# A minibinder against a Salinibacter ruber exoribonuclease-like protein

The target is an Rv2179c-like 3'-5' exoribonuclease domain-containing protein from Salinibacter ruber. Its site is a largely helical surface with an intervening loop, mixing hydrophobic and charged side chains.

Target sequence: MIDTETMGRCPGAVPIAIGAVPFSVDRRETGPMLRVHVDLDSAMAYDGLSVEAGTITFWMRKSDGWLQLQKSAVPLKKGLSLLRMHLDRQCGPSPKVWARGTDFDFGLVLRPAFEAVGRGLPWSYSNQRDHRTLGLGRPEHDGTHDPVADAYAQARQIVDASGPVRNLLS

The starting design, an 80-residue minibinder, meets this surface with helices 1 and 3.

Starting sequence: MLTKKDLAKFFQIFMGIIESLKNVKDNPELLDTAKSKLDDLKGEKEKFSGELKEFAKDGYDLAVDKYEETKEEYKKEKLN

Predicted starting complex, target first:
Amino acid sequence: MIDTETMGRCPGAVPIAIGAVPFSVDRRETGPMLRVHVDLDSAMAYDGLSVEAGTITFWMRKSDGWLQLQKSAVPLKKGLSLLRMHLDRQCGPSPKVWARGTDFDFGLVLRPAFEAVGRGLPWSYSNQRDHRTLGLGRPEHDGTHDPVADAYAQARQIVDASGPVRNLLS
Amino acid sequence: MLTKKDLAKFFQIFMGIIESLKNVKDNPELLDTAKSKLDDLKGEKEKFSGELKEFAKDGYDLAVDKYEETKEEYKKEKLN
């Protein structure tokens, strides 16, 4: 399960934070979580990436959280490499990747981000899975501005409901 | 685009103000640095028009409020 915090909602929106939570339906478990914080200035160097005023207003009102997030941030290229390495370590060479709204997280945010640093997505298009397809609804406490917590809640909901929806998980 | 660069510049100056203000206790000269950056932010605010005018005003007003709050806190601590 992957979730992003972004600097906007338009194509190429800068991924400022990435959460990745591996999970196994068969083992009814979640695995080690990845948290990546992206240095905004490094991402703004790429012409294909964007920010929006409404999102900047949000962070100006959450300035302590922003400064903490940026304190631990890495350059965009490094952050995307960390995501690739985590997928390889936890899921192997052909990972199935999930998001709630794959059009946004994968299509509008992560694909442009990987292309900006000279790479493609580290997974096959056919391996993308959308949490919305399961019809389980939004997890409680989902939509926080913590993509790791949100990805965990989404992954946990799949694991806990896997009996009724097992045929859709393939 | 120009709006993207202007937004980023405004935000960078704003966060520079906030960061300076957080460190005033350890480095009191940062209060003067924050004041200078606040003047720069006021100049940048005037470059925004239309719907972005409220964005810039709200950001500037928030920075002013934080500056004044920190200045008053520093005065109280200096007297102790």
């Amino acid at each position: 399960m992957i979730d992003t915090e972004t600097m906007g909602r338009c194509p190429g929106a800068v991924p400022i934070a990435i959460g990745a939570v591996p999970f196994s339906v068969d083992r009814r478990e979640t695995g080690p979580m990845l948290r990546v914080h992206v240095d905004l200035d490094s991402a703004m160097a790429y012409d294909g990436l964007s920010v929006e005023a409404g999102t900047i207003t949000f962070w100006m009102r959450k300035s302590d959280g922003w400064l903490q997030l940026q304190k631990s941030a890495v350059p965009l290229k490094k952050g995307l490499s960390l995501l690739r390495m985590h997928l390889d370590r936890q899921c192997g060479p052909s990972p199935k990747v999930w998001a709630r709204g794959t059009d946004f997280d994968f299509g509008l945010v992560l694909r442009p981000a990987f292309e900006a640093v000279g790479r493609g997505l580290p997974w096959s298009y056919s391996n993308q899975r959308d949490h919305r397809t399961l019809g389980l609804g939004r997890p409680e406490h989902d939509g926080t501005h913590d993509p790791v917590a949100d990805a965990y809640a989404q992954a946990r909901q799949i694991v806990d409901a896997s009996g009724p929806v097992r045929n859709l998980l393939s | 685009m120009l709006t993207k660069k202007d937004l980023a510049k405004f935000f960078q100056i704003f966060m520079g103000i906030i960061e300076s203000l957080k460190n005033v206790k350890d480095n009191p000269e940062l209060l003067d640095t924050a004041k200078s950056k606040l003047d720069d932010l006021k100049g940048e605010k005037e470059k925004f028009s239309g719907e972005l005018k409220e964005f810039a005003k709200d950001g500037y007003d928030l920075a002013v409020d934080k500056y004044e709050e920190t200045k008053e806190e520093y005065k109280k601590e200096k007297l102790n």

All structures and outcomes here are model predictions, plausible but untested by experiment. Each mutant is built on the running best, initially the starting design, and compared with it.

## The central patch and its flanks

The first mutant combines Phe11Leu and Glu19Lys. Binder Phe11 lies against target Leu40, Ile56, Trp59, Met60 and Trp66, while Glu19 grazes target Leu67. In silico, it ties with the running best and is not kept. Leu11 retains target Ile56 and Trp66, and Lys19 rests on Leu67. Binder Met15 now reaches target Trp59, perhaps compensating for the smaller leucine.

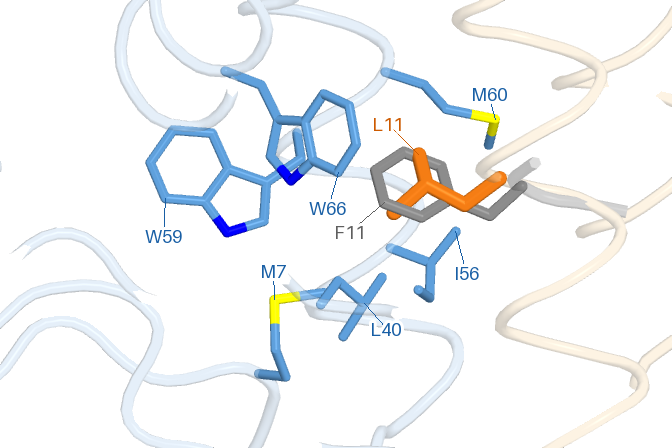
Phe11Leu near target Leu40, Ile56, Trp59, Met60 and Trp66, with the old side chain gray, the new one orange and target residues blue. Each close-up shows one of several predicted models, with close polar atoms joined by dashes; the text follows the consensus of the predictions, so the two can differ.

Phe10Glu and Phe14Leu replace two rings that touch target Met60. The pair underperforms in silico. Glu10 makes no lasting contact and Leu14 only brushes the methionine, so lost nonpolar cover is a likely cause.

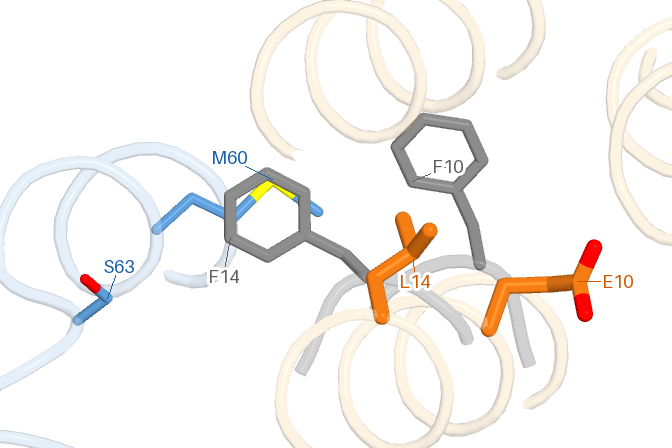
Phe10Glu and Phe14Leu beside target Met60 and Ser63.

Ile18Thr alters a residue touching target Ser63 and Leu67. The computed performance is essentially unchanged, and isoleucine stays. Threonine keeps both contacts, suggesting that a smaller branched side chain suffices.

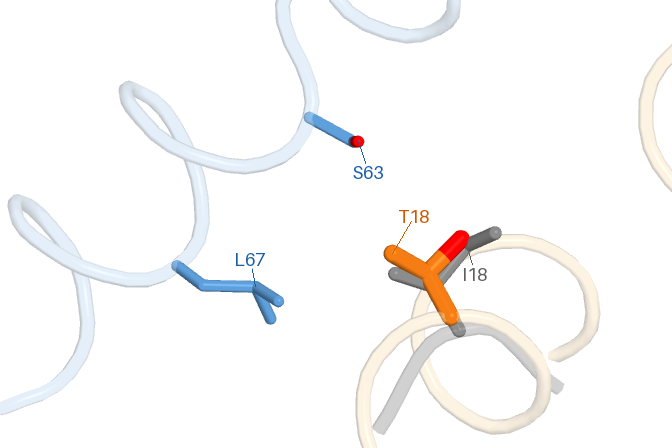
Ile18Thr beside target Ser63 and Leu67.

Leu7Val and Phe55Glu come next. Both original residues touch target Ala53, and Phe55, on helix 3, also covers target Ile56 and Met60. This mutant badly underperforms in silico, with no reliable placement on the target. A carboxylate probably suits that greasy surface poorly, though neither replacement is isolated.

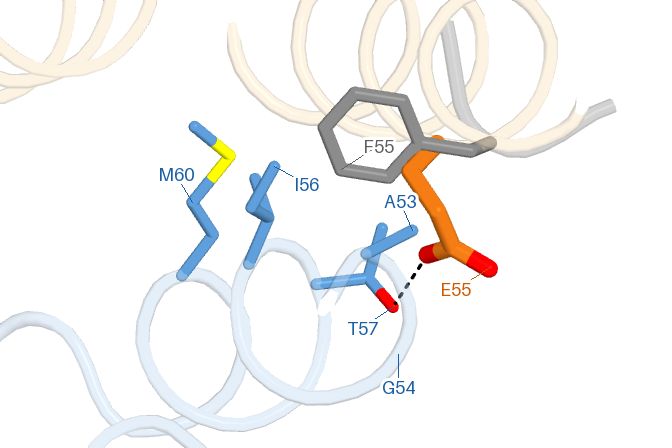
Phe55Glu near target Ala53, Ile56, Thr57 and Met60.

Leu7Gly removes the side chain that meets target Ala53. It underperforms the running best in silico. Gly7 merely skims target Ile56, while binder Leu2 takes up the Ala53 contact. Glycine probably costs both packing and helix stability.

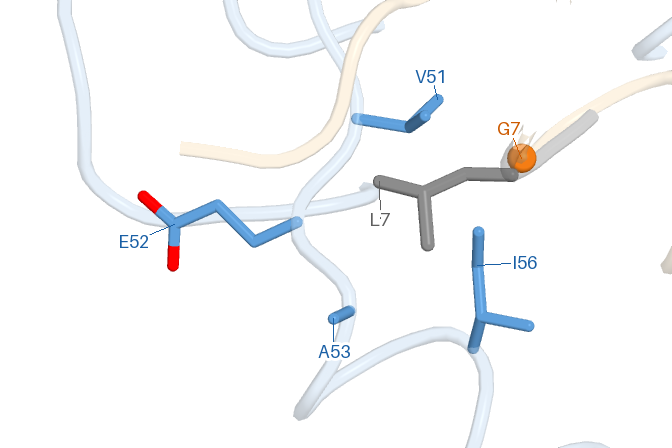
Leu7Gly near target Val51, Ala53 and Ile56.

## Along the face of helix 1

Lys4His, Leu7Ile, Phe11Ile and Ile18His arrive together. Binder Lys4 lies along target Met44 and hydrogen-bonds to the loop backbone at Asp47 and Leu49. Leu7 meets target Ala53, Phe11 the central patch, and Ile18 target Ser63 and Leu67. In silico the combination underperforms by a wide margin, and its docking becomes uncertain. Histidine may be too short to reach the loop, but the replacements cannot be judged separately.

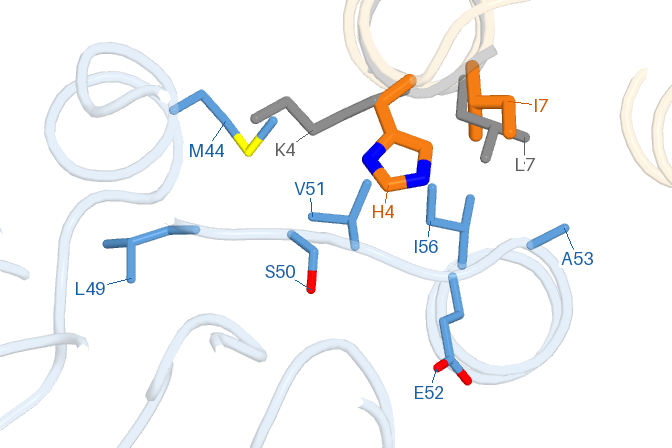
Lys4His and Leu7Ile, laid onto the earlier design's pose, near target Met44, Leu49 and Ala53.

Another mutant carries Leu7Val, Ala8Leu, Phe11His and Glu19Asp. Beforehand, Leu7 touches target Ala53, Phe11 covers the central patch, and Ala8 and Glu19 graze target Met44 and Leu67, respectively. The set underperforms in silico. Val7 and Leu8 meet target Met44, His11 hydrogen-bonds to target Asp41 and Trp66, and Asp19 pairs with target Lys71. These gains may not repay the lost hydrophobic contacts at position 11 and binder Lys22's broken salt bridge to target Asp64.

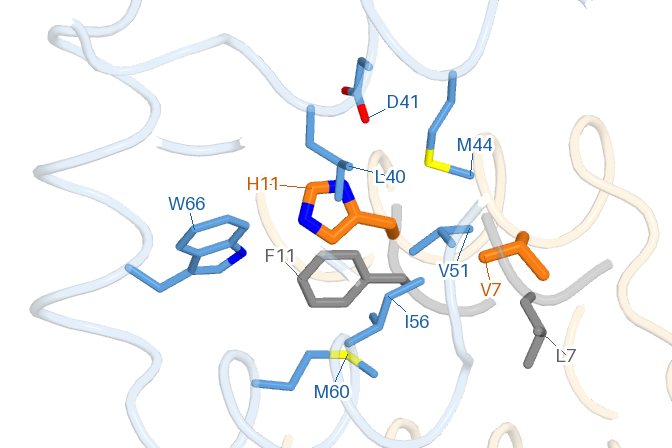
Phe11His and Leu7Val near target Leu40, Asp41, Met44 and Trp66.

Gln12Asn and Glu19Ile change residues in glancing contact with target Asp41 and Leu67, respectively. Together they outperform the starting design in silico, giving a new running best. Asn12 hydrogen-bonds to target Asp41, Ile19 settles against Leu67, and binder Leu7 gains target Ile56. Each replacement complements its partner's chemistry, so either or both could be responsible.

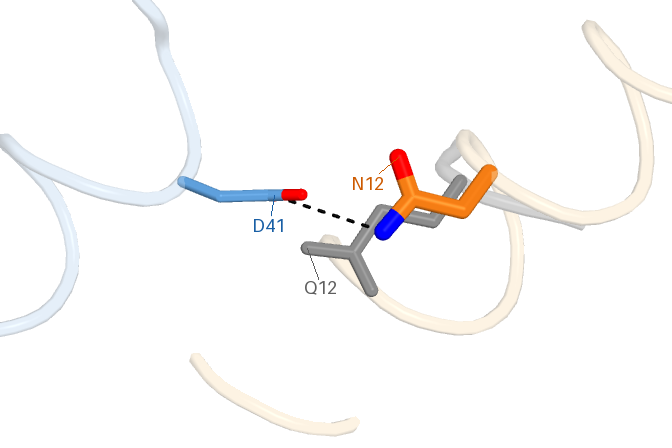
Gln12Asn beside target Asp41.

Ala8Ile enlarges a side chain that only just reaches target Met44. This mutant outperforms the running best in silico and succeeds it. Ile8 nestles against target Leu40, Met44 and Val51. Filling that hydrophobic space apparently outweighs losing binder Leu7's contact with target Ile56 and a hydrogen bond from binder Lys4 to the Met44 backbone.

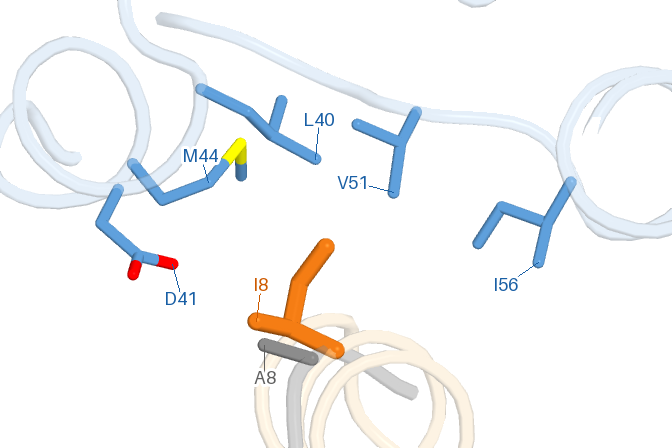
Ala8Ile among target Leu40, Met44 and Val51.

## Around target Met60 and Met44

Phe10Tyr adds a hydroxyl to a ring touching target Met60. In silico, it underperforms severely. Tyr10 holds no stable contact, and packing shifts along the helix, with binder Phe11 losing target Trp59 and Met15 losing target Leu67. Polarity may be unwelcome here, although the contacts hardly explain so large a drop.

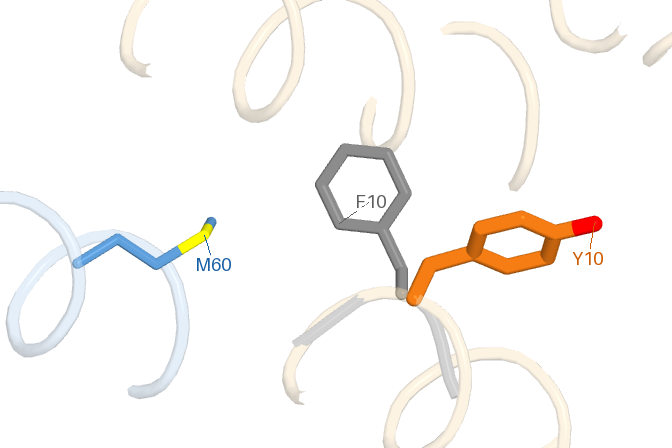
Phe10Tyr beside target Met60.

Leu7Ala and Ile8Leu alter neighbors, the first touching target Ala53 and the second target Leu40, Met44 and Val51. The resulting design underperforms in silico. Ala7 only brushes target Ile56, and Leu8 misses Val51. As with glycine, too little bulk at position 7 is a plausible cause, though Leu8 may contribute.

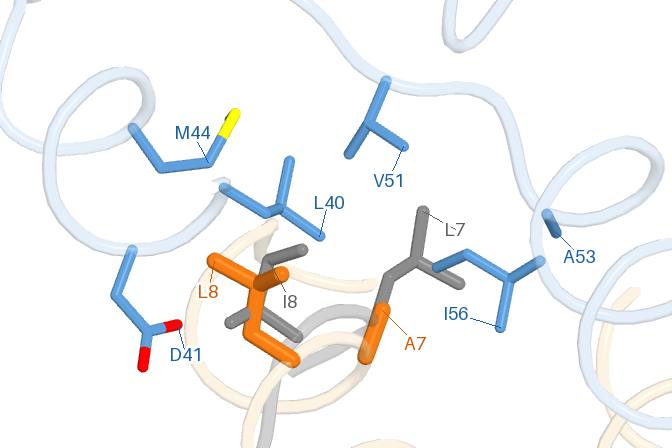
Leu7Ala and Ile8Leu near target Met44, Val51, Ala53 and Ile56.

Lys4Glu is paired with Phe14Ala. Binder Lys4 now hydrogen-bonds to the target backbone at Tyr46, Asp47 and Leu49, and Phe14 touches target Met60. The mutant underperforms drastically in silico, and no dependable complex emerges. Glutamate cannot donate those hydrogen bonds and alanine offers little cover, so both are suspects.

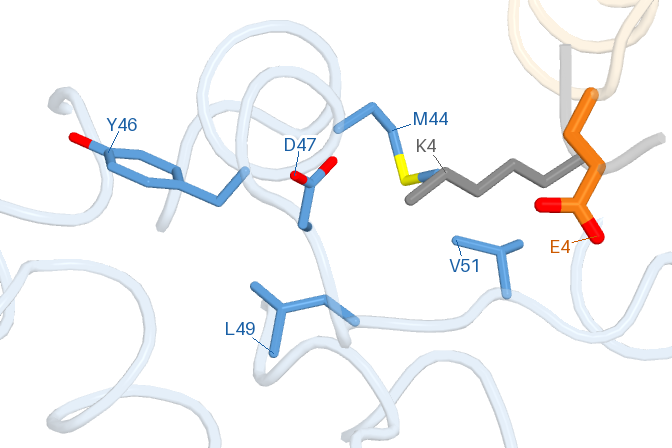
Lys4Glu near target Tyr46, Asp47 and Leu49.

Ile8Val and Phe14Ile trim the residue facing target Leu40, Met44 and Val51 and a ring on target Met60. They make little difference in silico and are set aside. Val8 loses Val51 while Ile14 keeps Met60. New contacts from binder Lys5 to target Met44 and binder Leu7 to target Ile56 may offset the loss.

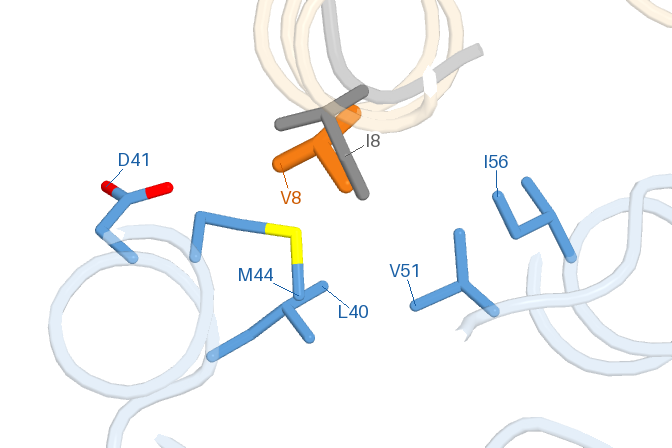
Ile8Val near target Leu40, Met44 and Val51.

## Toward target Ser63 and Leu67

Phe10Leu and Ile18Val shorten residues that now touch target Met60 and Ser63, respectively. The mutant roughly matches the running best in silico and is not adopted. Val18 keeps its contact, while Leu10 only skims Met60. Given the glutamate and tyrosine results, nonpolar character may matter more than an aromatic ring at position 10.

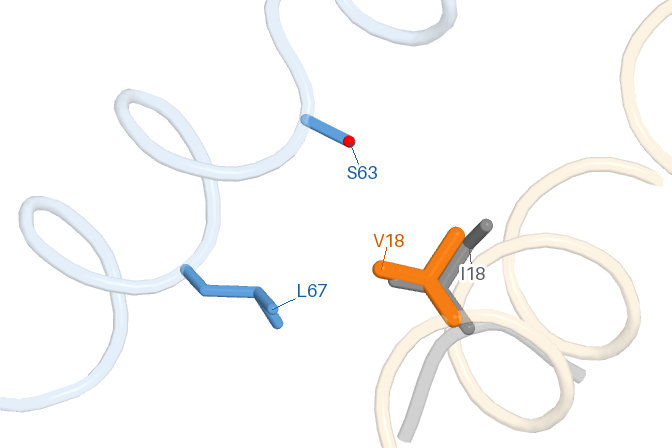
Ile18Val beside target Ser63 and Leu67.

Leu2Val, Met15Asn, Thr33Ile and Asp58Glu are introduced together. Binder Leu2 and Thr33 have no persistent target contacts, Met15 touches target Ser63, Trp66 and Leu67, and Asp58 forms a salt bridge with target Arg61. The combination outperforms the running best in silico and is carried forward. Val2 and Ile33 stay clear of the target, Asn15 keeps only Leu67, Glu58 preserves the bridge, and binder Ile18 regains target Leu67. These contacts offer no clear explanation for the gain.

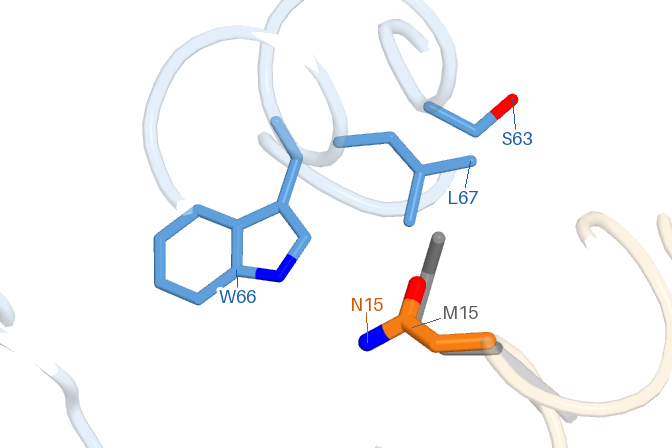
Met15Asn near target Ser63, Trp66 and Leu67.

## The assembled interface

That mutant is the overall best and far outperforms the starting design in silico, with a confidently modelled interface. It carries Leu2Val, Ala8Ile, Gln12Asn, Met15Asn, Glu19Ile, Thr33Ile and Asp58Glu.

Final sequence: MVTKKDLIKFFNIFNGIIISLKNVKDNPELLDIAKSKLDDLKGEKEKFSGELKEFAKEGYDLAVDKYEETKEEYKKEKLN

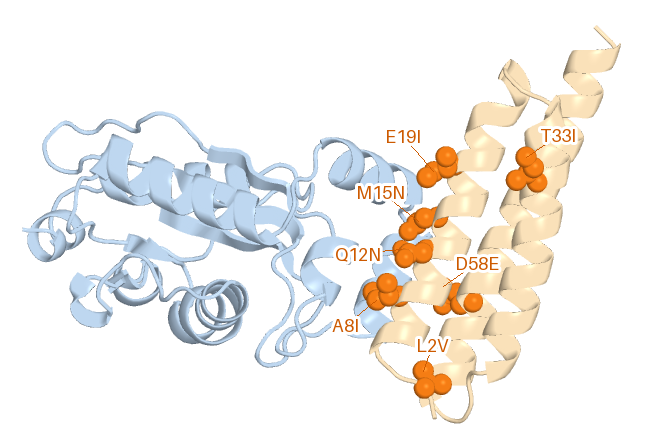
The final complex, with the target pale blue, the binder pale orange and side chains that differ from the start as orange spheres.

The predictions favor a hydrophobic binder face: Leu7 against target Ala53, Ile8 against Leu40, Met44 and Val51, and Phe10, Phe11, Phe14, Phe55 and Leu62 around target Met60. Ile8 is the only improvement isolated by a single replacement. Positions 8, 10, 11 and 14 tolerate some smaller aliphatic residues, at least in the combinations tried.

Toward the edges, the favored design sets Ile18 and Ile19 against target Leu67. Binder Lys4 donates hydrogen bonds to the target loop backbone and Asn12 to target Asp41, while binder Lys22 and Glu58 pair with target Asp64 and Arg61.

The predictions argue against glycine at binder position 7 and tyrosine at 10. Less directly, since these came in combinations, they discourage losing Lys4, placing alanine at 7 or 14, and bringing polar side chains to 10, 11 or 55.